# Engineering a minibinder against RecX

The target is the regulatory protein RecX from Gammaproteobacteria, a modulator of the recombinase RecA. Its binding site spans helices and adjoining loops, where a small hydrophobic patch is bordered by arginines and glutamates.

Target sequence: MSADAAQLAKDIRRSAMDLLARREHGFTELTRKLAGRFPQELVIEALIRLREERLQSDDRFVESYVYSRQQRGYGPVRIKSELFQKGIDSELIGQYLLEQDDHWDELAKEVKERKFGASAPRDNKERARQTRFLAQRGFSMSQIYSSFSSS

Starting binder, 71 residues: QPSSWSLEYVIILAKRKFRKDPKPDKDGIMSTTIYPNPKNYYDVKYDIKTKKFDVFHYGPKGNKYFEYDDQ

Co-folded model of the target and the binder:
């Protein structure tokens, strides 16, 4: 390895560690952020080492991301799409976005009530309006309809 | 899963906690505790003036001290 390549590897590692000190990051996410400044092959080599050292973990990133997006009132359909766009393996996404009806139903109801109030939609026009909002937030139709009932 | 974390990972976690709640004491020392599991933990102190971390690990195989220079 040339002296320049060895120095680049050190610089890449430092930059990656600074990003990881802010929050968890996905492997593909870090690659994209760093490839604009450094040769991508060297970035990937450095990130493989950080992953082997458990300093970077897609598993921890997904767990943290799902938690954060839930707190912002986003549903599983949207979170799944966002994780896919971030290059997360679909099997891992499936592990963290299990459709547990009660949890996501409860969140959909909270988001609906915060935005529109606890009363069921008054007519079909209002129901369509509330459905569009909750669908944009990433809730499934089952979760949206569950949010309209008082139980 | 390993029973202990690397020093570098502990430093990463401490930095995240200090960013979210930067409360240095009158001597400029920020402190936090990091728990990998119930049987061991790390006490981390960061001196904002010297940019040095003092890390104390309390674990089942005994206690250890590490110094980490962030510069």
């Amino acid at each position: 390895m040339s002296a320049d390549a060895a120095q680049l590897a050190k610089d890449i590692r430092r930059s990656a560690m600074d990003l990881l000190a802010r929050r968890e990051h996905g492997f593909t996410e870090l690659t994209r952020k760093l490839a604009g400044r450094f040769p991508q092959e060297l970035v990937i080599e450095a990130l493989i080492r950080l992953r082997e050292e458990r300093l970077q973990s897609d598993d921890r990133f997904v767990e943290s991301y799902v938690y954060s997006r839930q707190q912002r009132g986003y549903g599983p359909v949207r979170i799944k799409s966002e994780l896919f766009q971030k290059g997360i393996d679909s099997e891992l996404i499936g592990q963290y976005l299990l459709e547990q009806d009660d949890h996501w139903d409860e969140l959909a109801k909270e988001v609906k009530e915060r935005k529109f109030g606890a009363s069921a939609p008054r007519d079909n026009k209002e129901r369509a309006r509330q459905t569009r909002f909750l669908a944009q937030r990433g809730f499934s139709m089952s979760q949206i309809y569950s949010s309209f009932s008082s139980s | 899963q390993p029973s202990s974390w690397s020093l570098e990972y502990v430093i990463i976690l401490a930095k995240r906690k200090f960013r979210k709640d930067p409360k240095p004491d009158k001597d400029g020392i920020m402190s936090t505790t990091i728990y990998p599991n119930p049987k061991n933990y790390y006490d981390v102190k960061y001196d904002i003036k010297t940019k040095k971390f003092d890390v104390f690990h309390y674990g089942p195989k005994g206690n250890k001290y590490f110094e980490y220079d962030d510069q």

The binder meets this site mainly through its first helix. Each step makes one or more substitutions in the current lead, the best binder so far, and is judged against it. All structures and binding effects described here come from computation, not from experiment.

## Step 1: K15E

Binder K15, in the first helix, rests against target A21, and K15E reverses its charge. The variant ranks far worse and is dropped. No reliable bound arrangement emerges, so its contacts are unknown. Glutamate may cover the alanine less well than lysine's longer hydrocarbon stem, or its charge may be unwelcome.

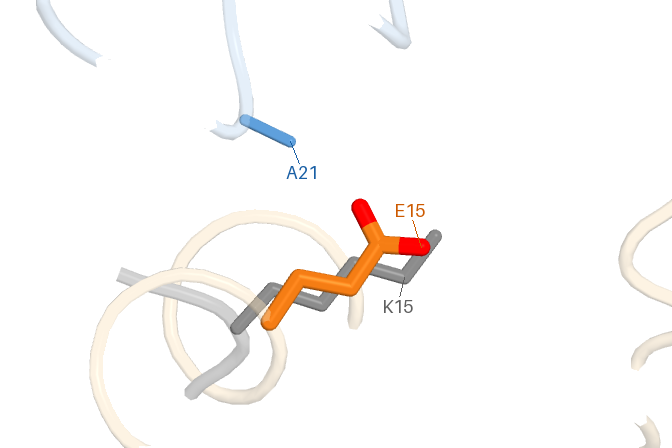
K15E beside target A21, with the old side chain in gray, the new one in orange and target residues in blue. Throughout, dashed lines are the polar contacts of just the one model drawn; the discussion ignores those that don't recur across predictions.

## Step 2: Y9Q

On the same helix, Y9 lies against target L55 and R60 and hydrogen-bonds to R60. With Y9Q, computed binding goes down sharply, so tyrosine stays. The binder can no longer be placed with confidence. Glutamine can form hydrogen bonds too, which suggests that the ring's reach and flat surface matter.

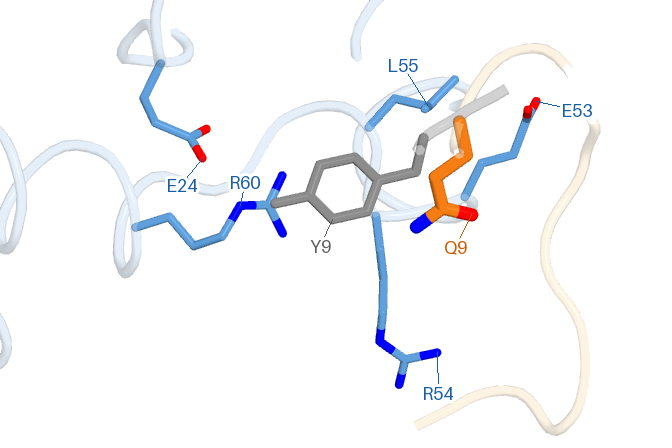
Y9Q with target E24, E53, R54, L55 and R60.

## Step 3: K20P

Binder K20 sits in the loop after the first helix and makes no lasting contact with RecX. K20P ranks better and becomes the current lead. Proline does not engage the target either, but its restricted backbone may steady the end of the binding helix.

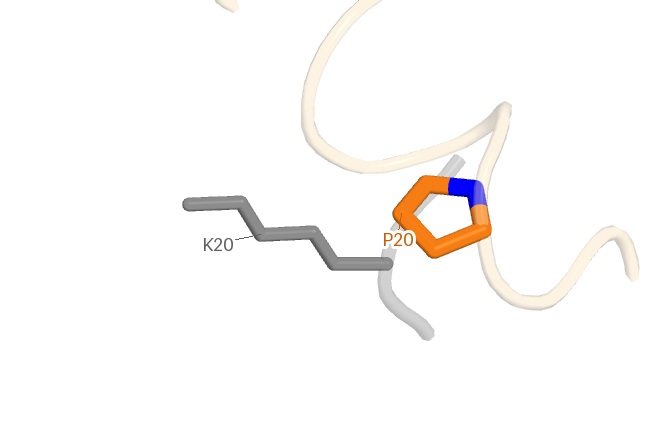
K20P, with no target residue close enough to draw.

## Step 4: Y9Q

Y9Q is now made alongside P20, in a design where Y9 hydrogen-bonds to target E24 and R60 and leans on L55 and R60. The predicted effect is strongly negative, and the current lead stands. Again no dependable complex forms in the model, probably because glutamine cannot span these partners.

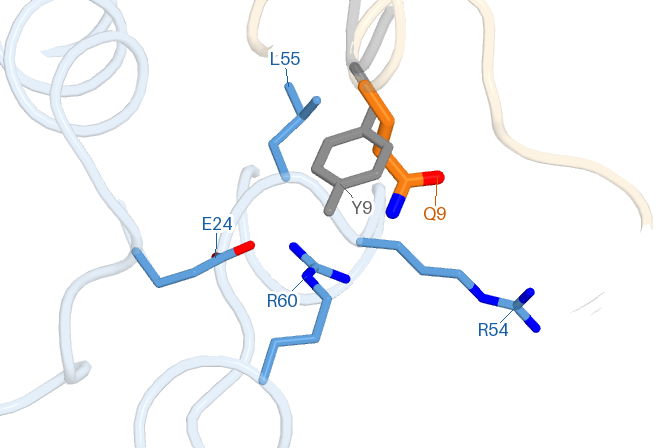
Y9Q with target E24, R54, L55 and R60.

## Step 5: S6K+Y9R+K15R

Binder S6, in a loop, grazes target L55. Y9 engages target E24, L55 and R60, while K15 covers target A21. The three substitutions together rank far worse and are discarded, with no trustworthy pose to inspect. Arginine at position 9 removes the ring and could repel target R60, though the other substitutions may share the blame.

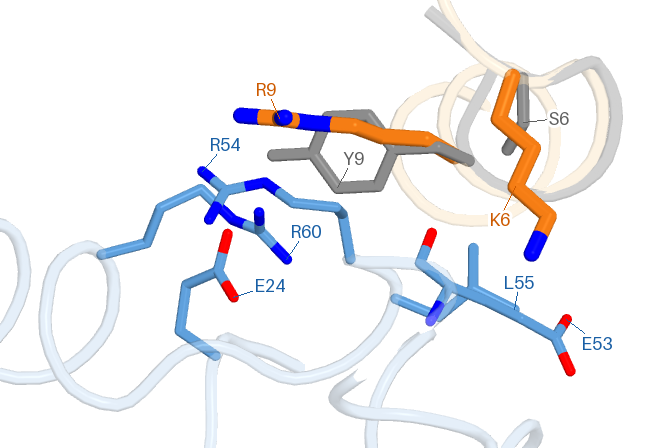
Y9R and S6K, laid onto the earlier design's pose, with target E24, E53, R54, L55 and R60.

## Step 6: F66L+Q71N

F66, in the binder's fourth strand, has no steady partner on RecX, and the terminal Q71 only brushes target R14. The pair is predicted to boost binding and is carried forward. L66 remains out of contact and N71 still just brushes R14, so the contacts do not explain the gain.

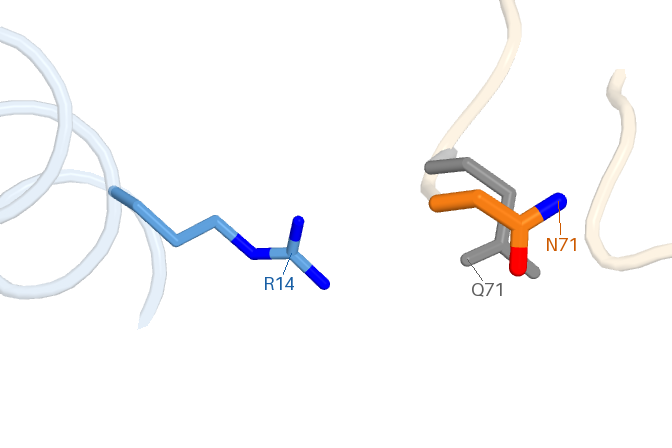
Q71N near target R14.

## Step 7: S6P+I12L+P38D

Binder S6 skims target L55, I12 in the first helix sits on the hydrophobic patch of target M17, L20 and L55, and loop residue P38 makes no sustained contact. The modelled interface improves, and all three substitutions are kept.

P6 now rests on target R54, while L12 holds on to target M17 and L20 and exchanges L55 for A21. Binder Y9 also leaves L55 and picks up the hydrogen bond to target E24 seen in some earlier models. Binder D70 loses a backbone hydrogen bond to target R14. Leucine suits helices and may fit the patch better, and proline may stiffen its loop, but no single substitution can be credited.

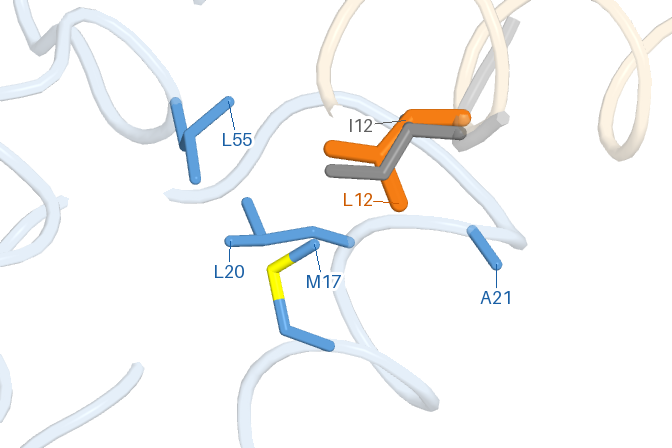
I12L among target M17, L20, A21 and L55.

## Step 8: F56Q+K61E

Neither F56, in the binder's third strand, nor K61, in a loop, touches RecX consistently. Computed binding is essentially unchanged, and the pair is not adopted. Q56 and E61 also lie outside the interface, which may be why such different chemistry is tolerated.

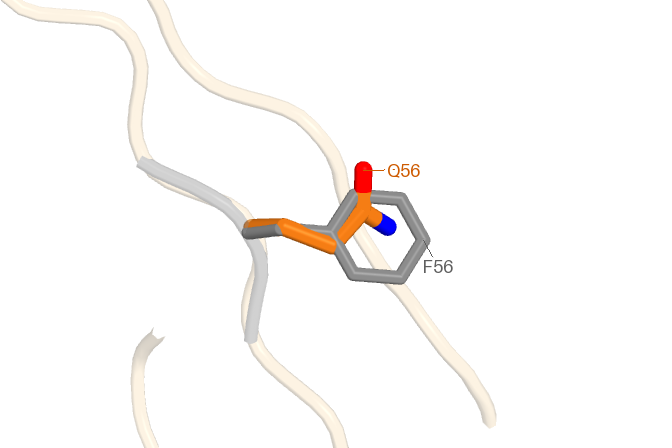
F56Q, with no target residue within drawing range.

## Step 9: W5Y+M30L+F56Q

F56Q returns with substitutions at binder W5, in a loop, and M30, in the first strand. None of the old residues has a regular target partner. This combination ranks better and becomes the current lead. The new residues form no steady contacts either, leaving the gain unexplained at the interface.

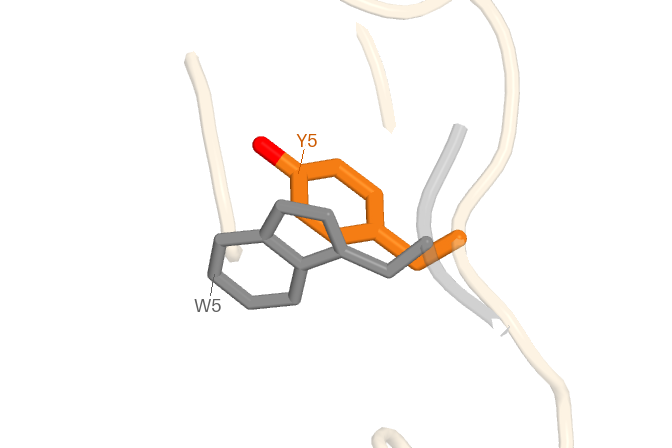
W5Y, with no target residue near enough to show.

## Step 10: K61E

K61E alone reverses the charge of a binder loop residue that does not engage RecX. The predicted effect is neutral, and K61 stays. Glutamate finds no partner, so charge here appears to matter little, in agreement with step 8.

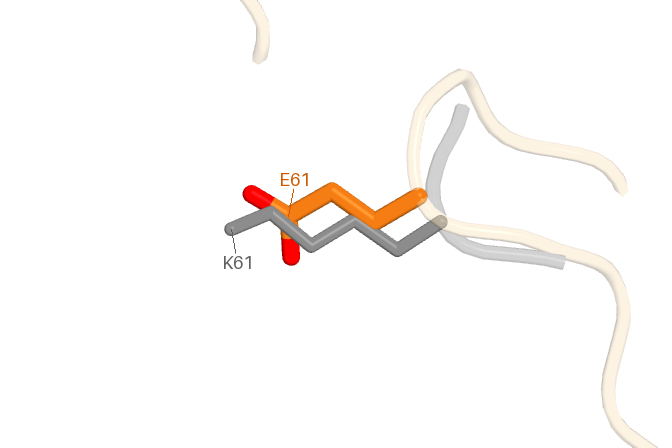
K61E, with no target residue in range.

## Step 11: N71L

The binder's last residue, N71, makes glancing contact with target R14. N71L is predicted to diminish binding and is set aside. Leucine touches R14 just as lightly, while binder E8 loses its packing against target M17. A polar amide may suit a chain end near arginine better, though the link to E8 is unclear.

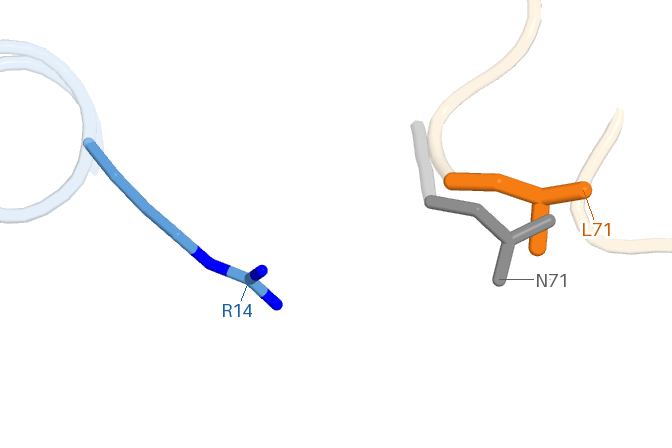
N71L near target R14.

## Step 12: P36A

P36 lies in the binder's first strand, without persistent target contact. Computed binding goes up with P36A, which joins the current lead. Alanine adds no contact. It does restore the backbone amide hydrogen that proline lacks, so the benefit may come through a more regular strand.

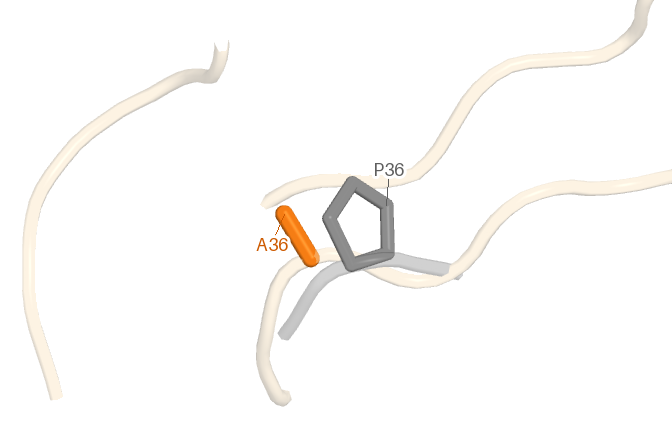
P36A, with no target residue close enough to appear.

## Step 13: F18M+R19Y

Binder F18, in the first helix, has no stable contact with RecX. Its loop neighbour R19 lies against target R22 despite their like charges. The variant ranks worse and is not kept. M18 makes no steady contact, and Y19 leaves R22 and merely grazes target A21. Lost packing might contribute, as might a change within the helix.

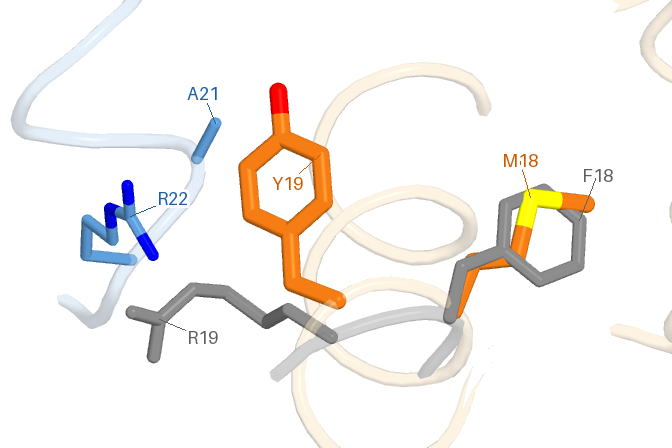
R19Y and F18M with target A21 and R22.

## Step 14: R19Y+D27N+A36V

Binder R19, which rests on target R22, again becomes tyrosine, now with substitutions at two positions outside the interface, loop residue D27 and strand residue A36. The modelled interface deteriorates, so the current lead remains.

This time Y19 both lies against R22 and hydrogen-bonds to it, so lost packing cannot explain both tyrosine results. Arginine may suit this loop for reasons the contacts do not show, but R19Y is not separated from its companions in either step.

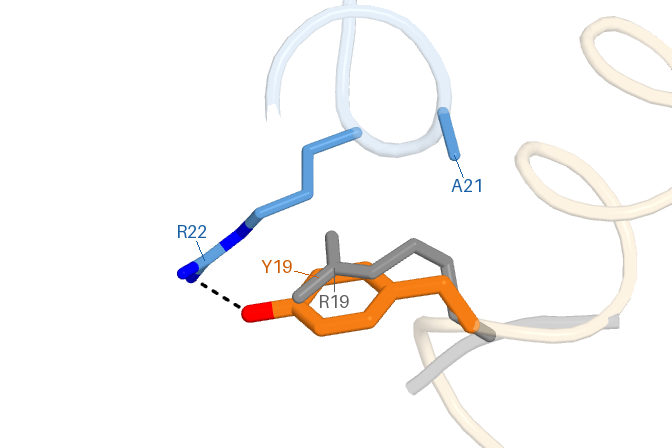
R19Y with target A21 and R22.

## Step 15: R16M

Binder R16 reaches from the first helix across target A21, R22, R23 and E24, forming a salt bridge with E24 and a hydrogen bond to the backbone of target L20. R16M ranks far worse and is rejected. The model yields no confident placement. Methionine is long and flexible but cannot replace either polar interaction, which suggests that these help anchor the helix.

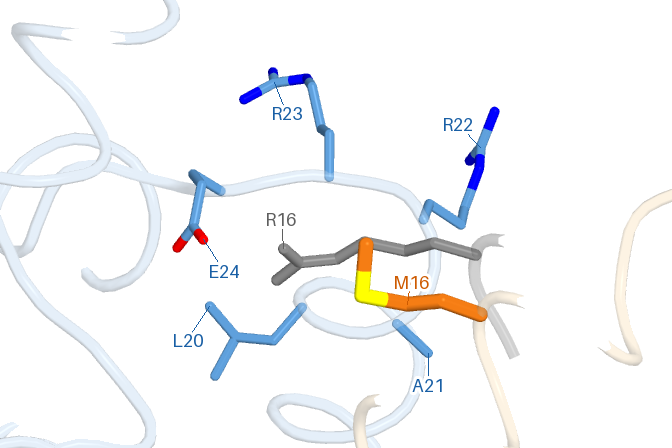
R16M with target L20, A21, R22, R23 and E24.

## Step 16: P6H+R19Q

In the loops flanking the binding helix, P6 rests on target R54 and R19 on target R22. The predicted effect of replacing both is strongly negative, and neither substitution is kept. H6 has no steady contact, while Q19 trades R22 for a hydrogen bond to the backbone of target A21. Loosening both ends of the helix is a plausible cause, although the two contributions cannot be separated.

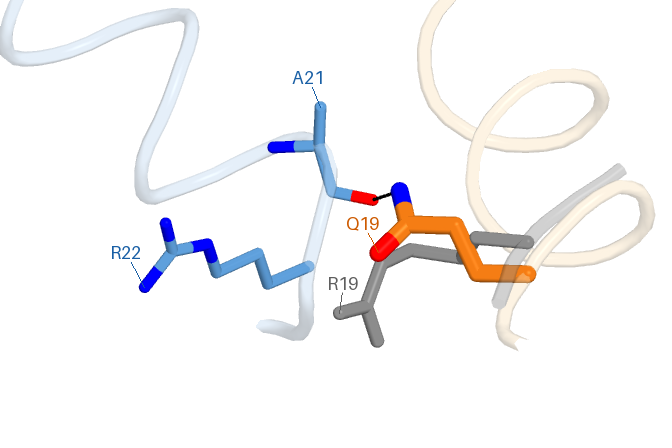
R19Q with target A21 and R22.

## The resulting design

The best design is the one from step 12, which ranks far better than the start and has a confidently predicted interface. It carries W5Y+S6P+I12L+K20P+M30L+P36A+P38D+F56Q+F66L+Q71N.

Final sequence: QPSSYPLEYVILLAKRKFRPDPKPDKDGILSTTIYANDKNYYDVKYDIKTKKFDVQHYGPKGNKYLEYDDN

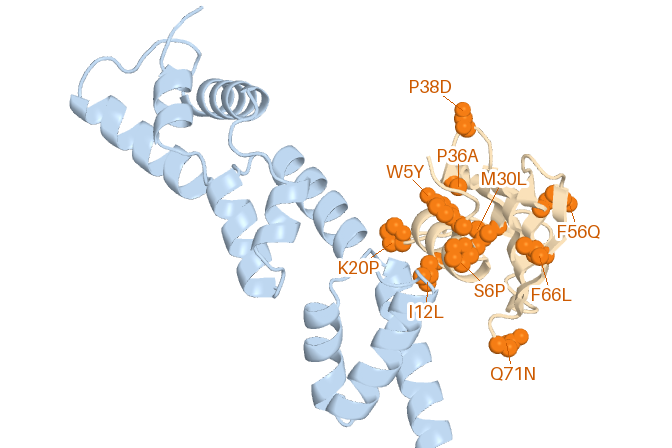
The final complex, with RecX in pale blue, the binder in pale orange and side chains that differ from the start as orange spheres.

## What RecX wants from a binder

The predictions favor a helix with a hydrophobic centre and polar anchors. At binder position 12, an aliphatic side chain such as leucine covers target M17, L20 and A21. Tyrosine at 9 bridges target E24 and R60, lysine at 15 lies on target A21, and arginine at 16 holds target E24 and the L20 backbone. Binder E8 forms a salt bridge with target R13 and touches M17 and L55, but it sits near the like charge of target E53 and is never varied.

At the flanks, the models favor proline at 6 against target R54, arginine at 19 against target R22, and a polar residue at 71. The support for positions 6, 12 and 19 comes only from combined substitutions. Away from the interface, P20 and A36 each raise predicted binding, perhaps by supporting the fold.

The clearest things to avoid, by these predictions, are removing the ring at 9, making 15 acidic and stripping the charged group from 16. An added hydrogen bond at 19 does not by itself signal a better design.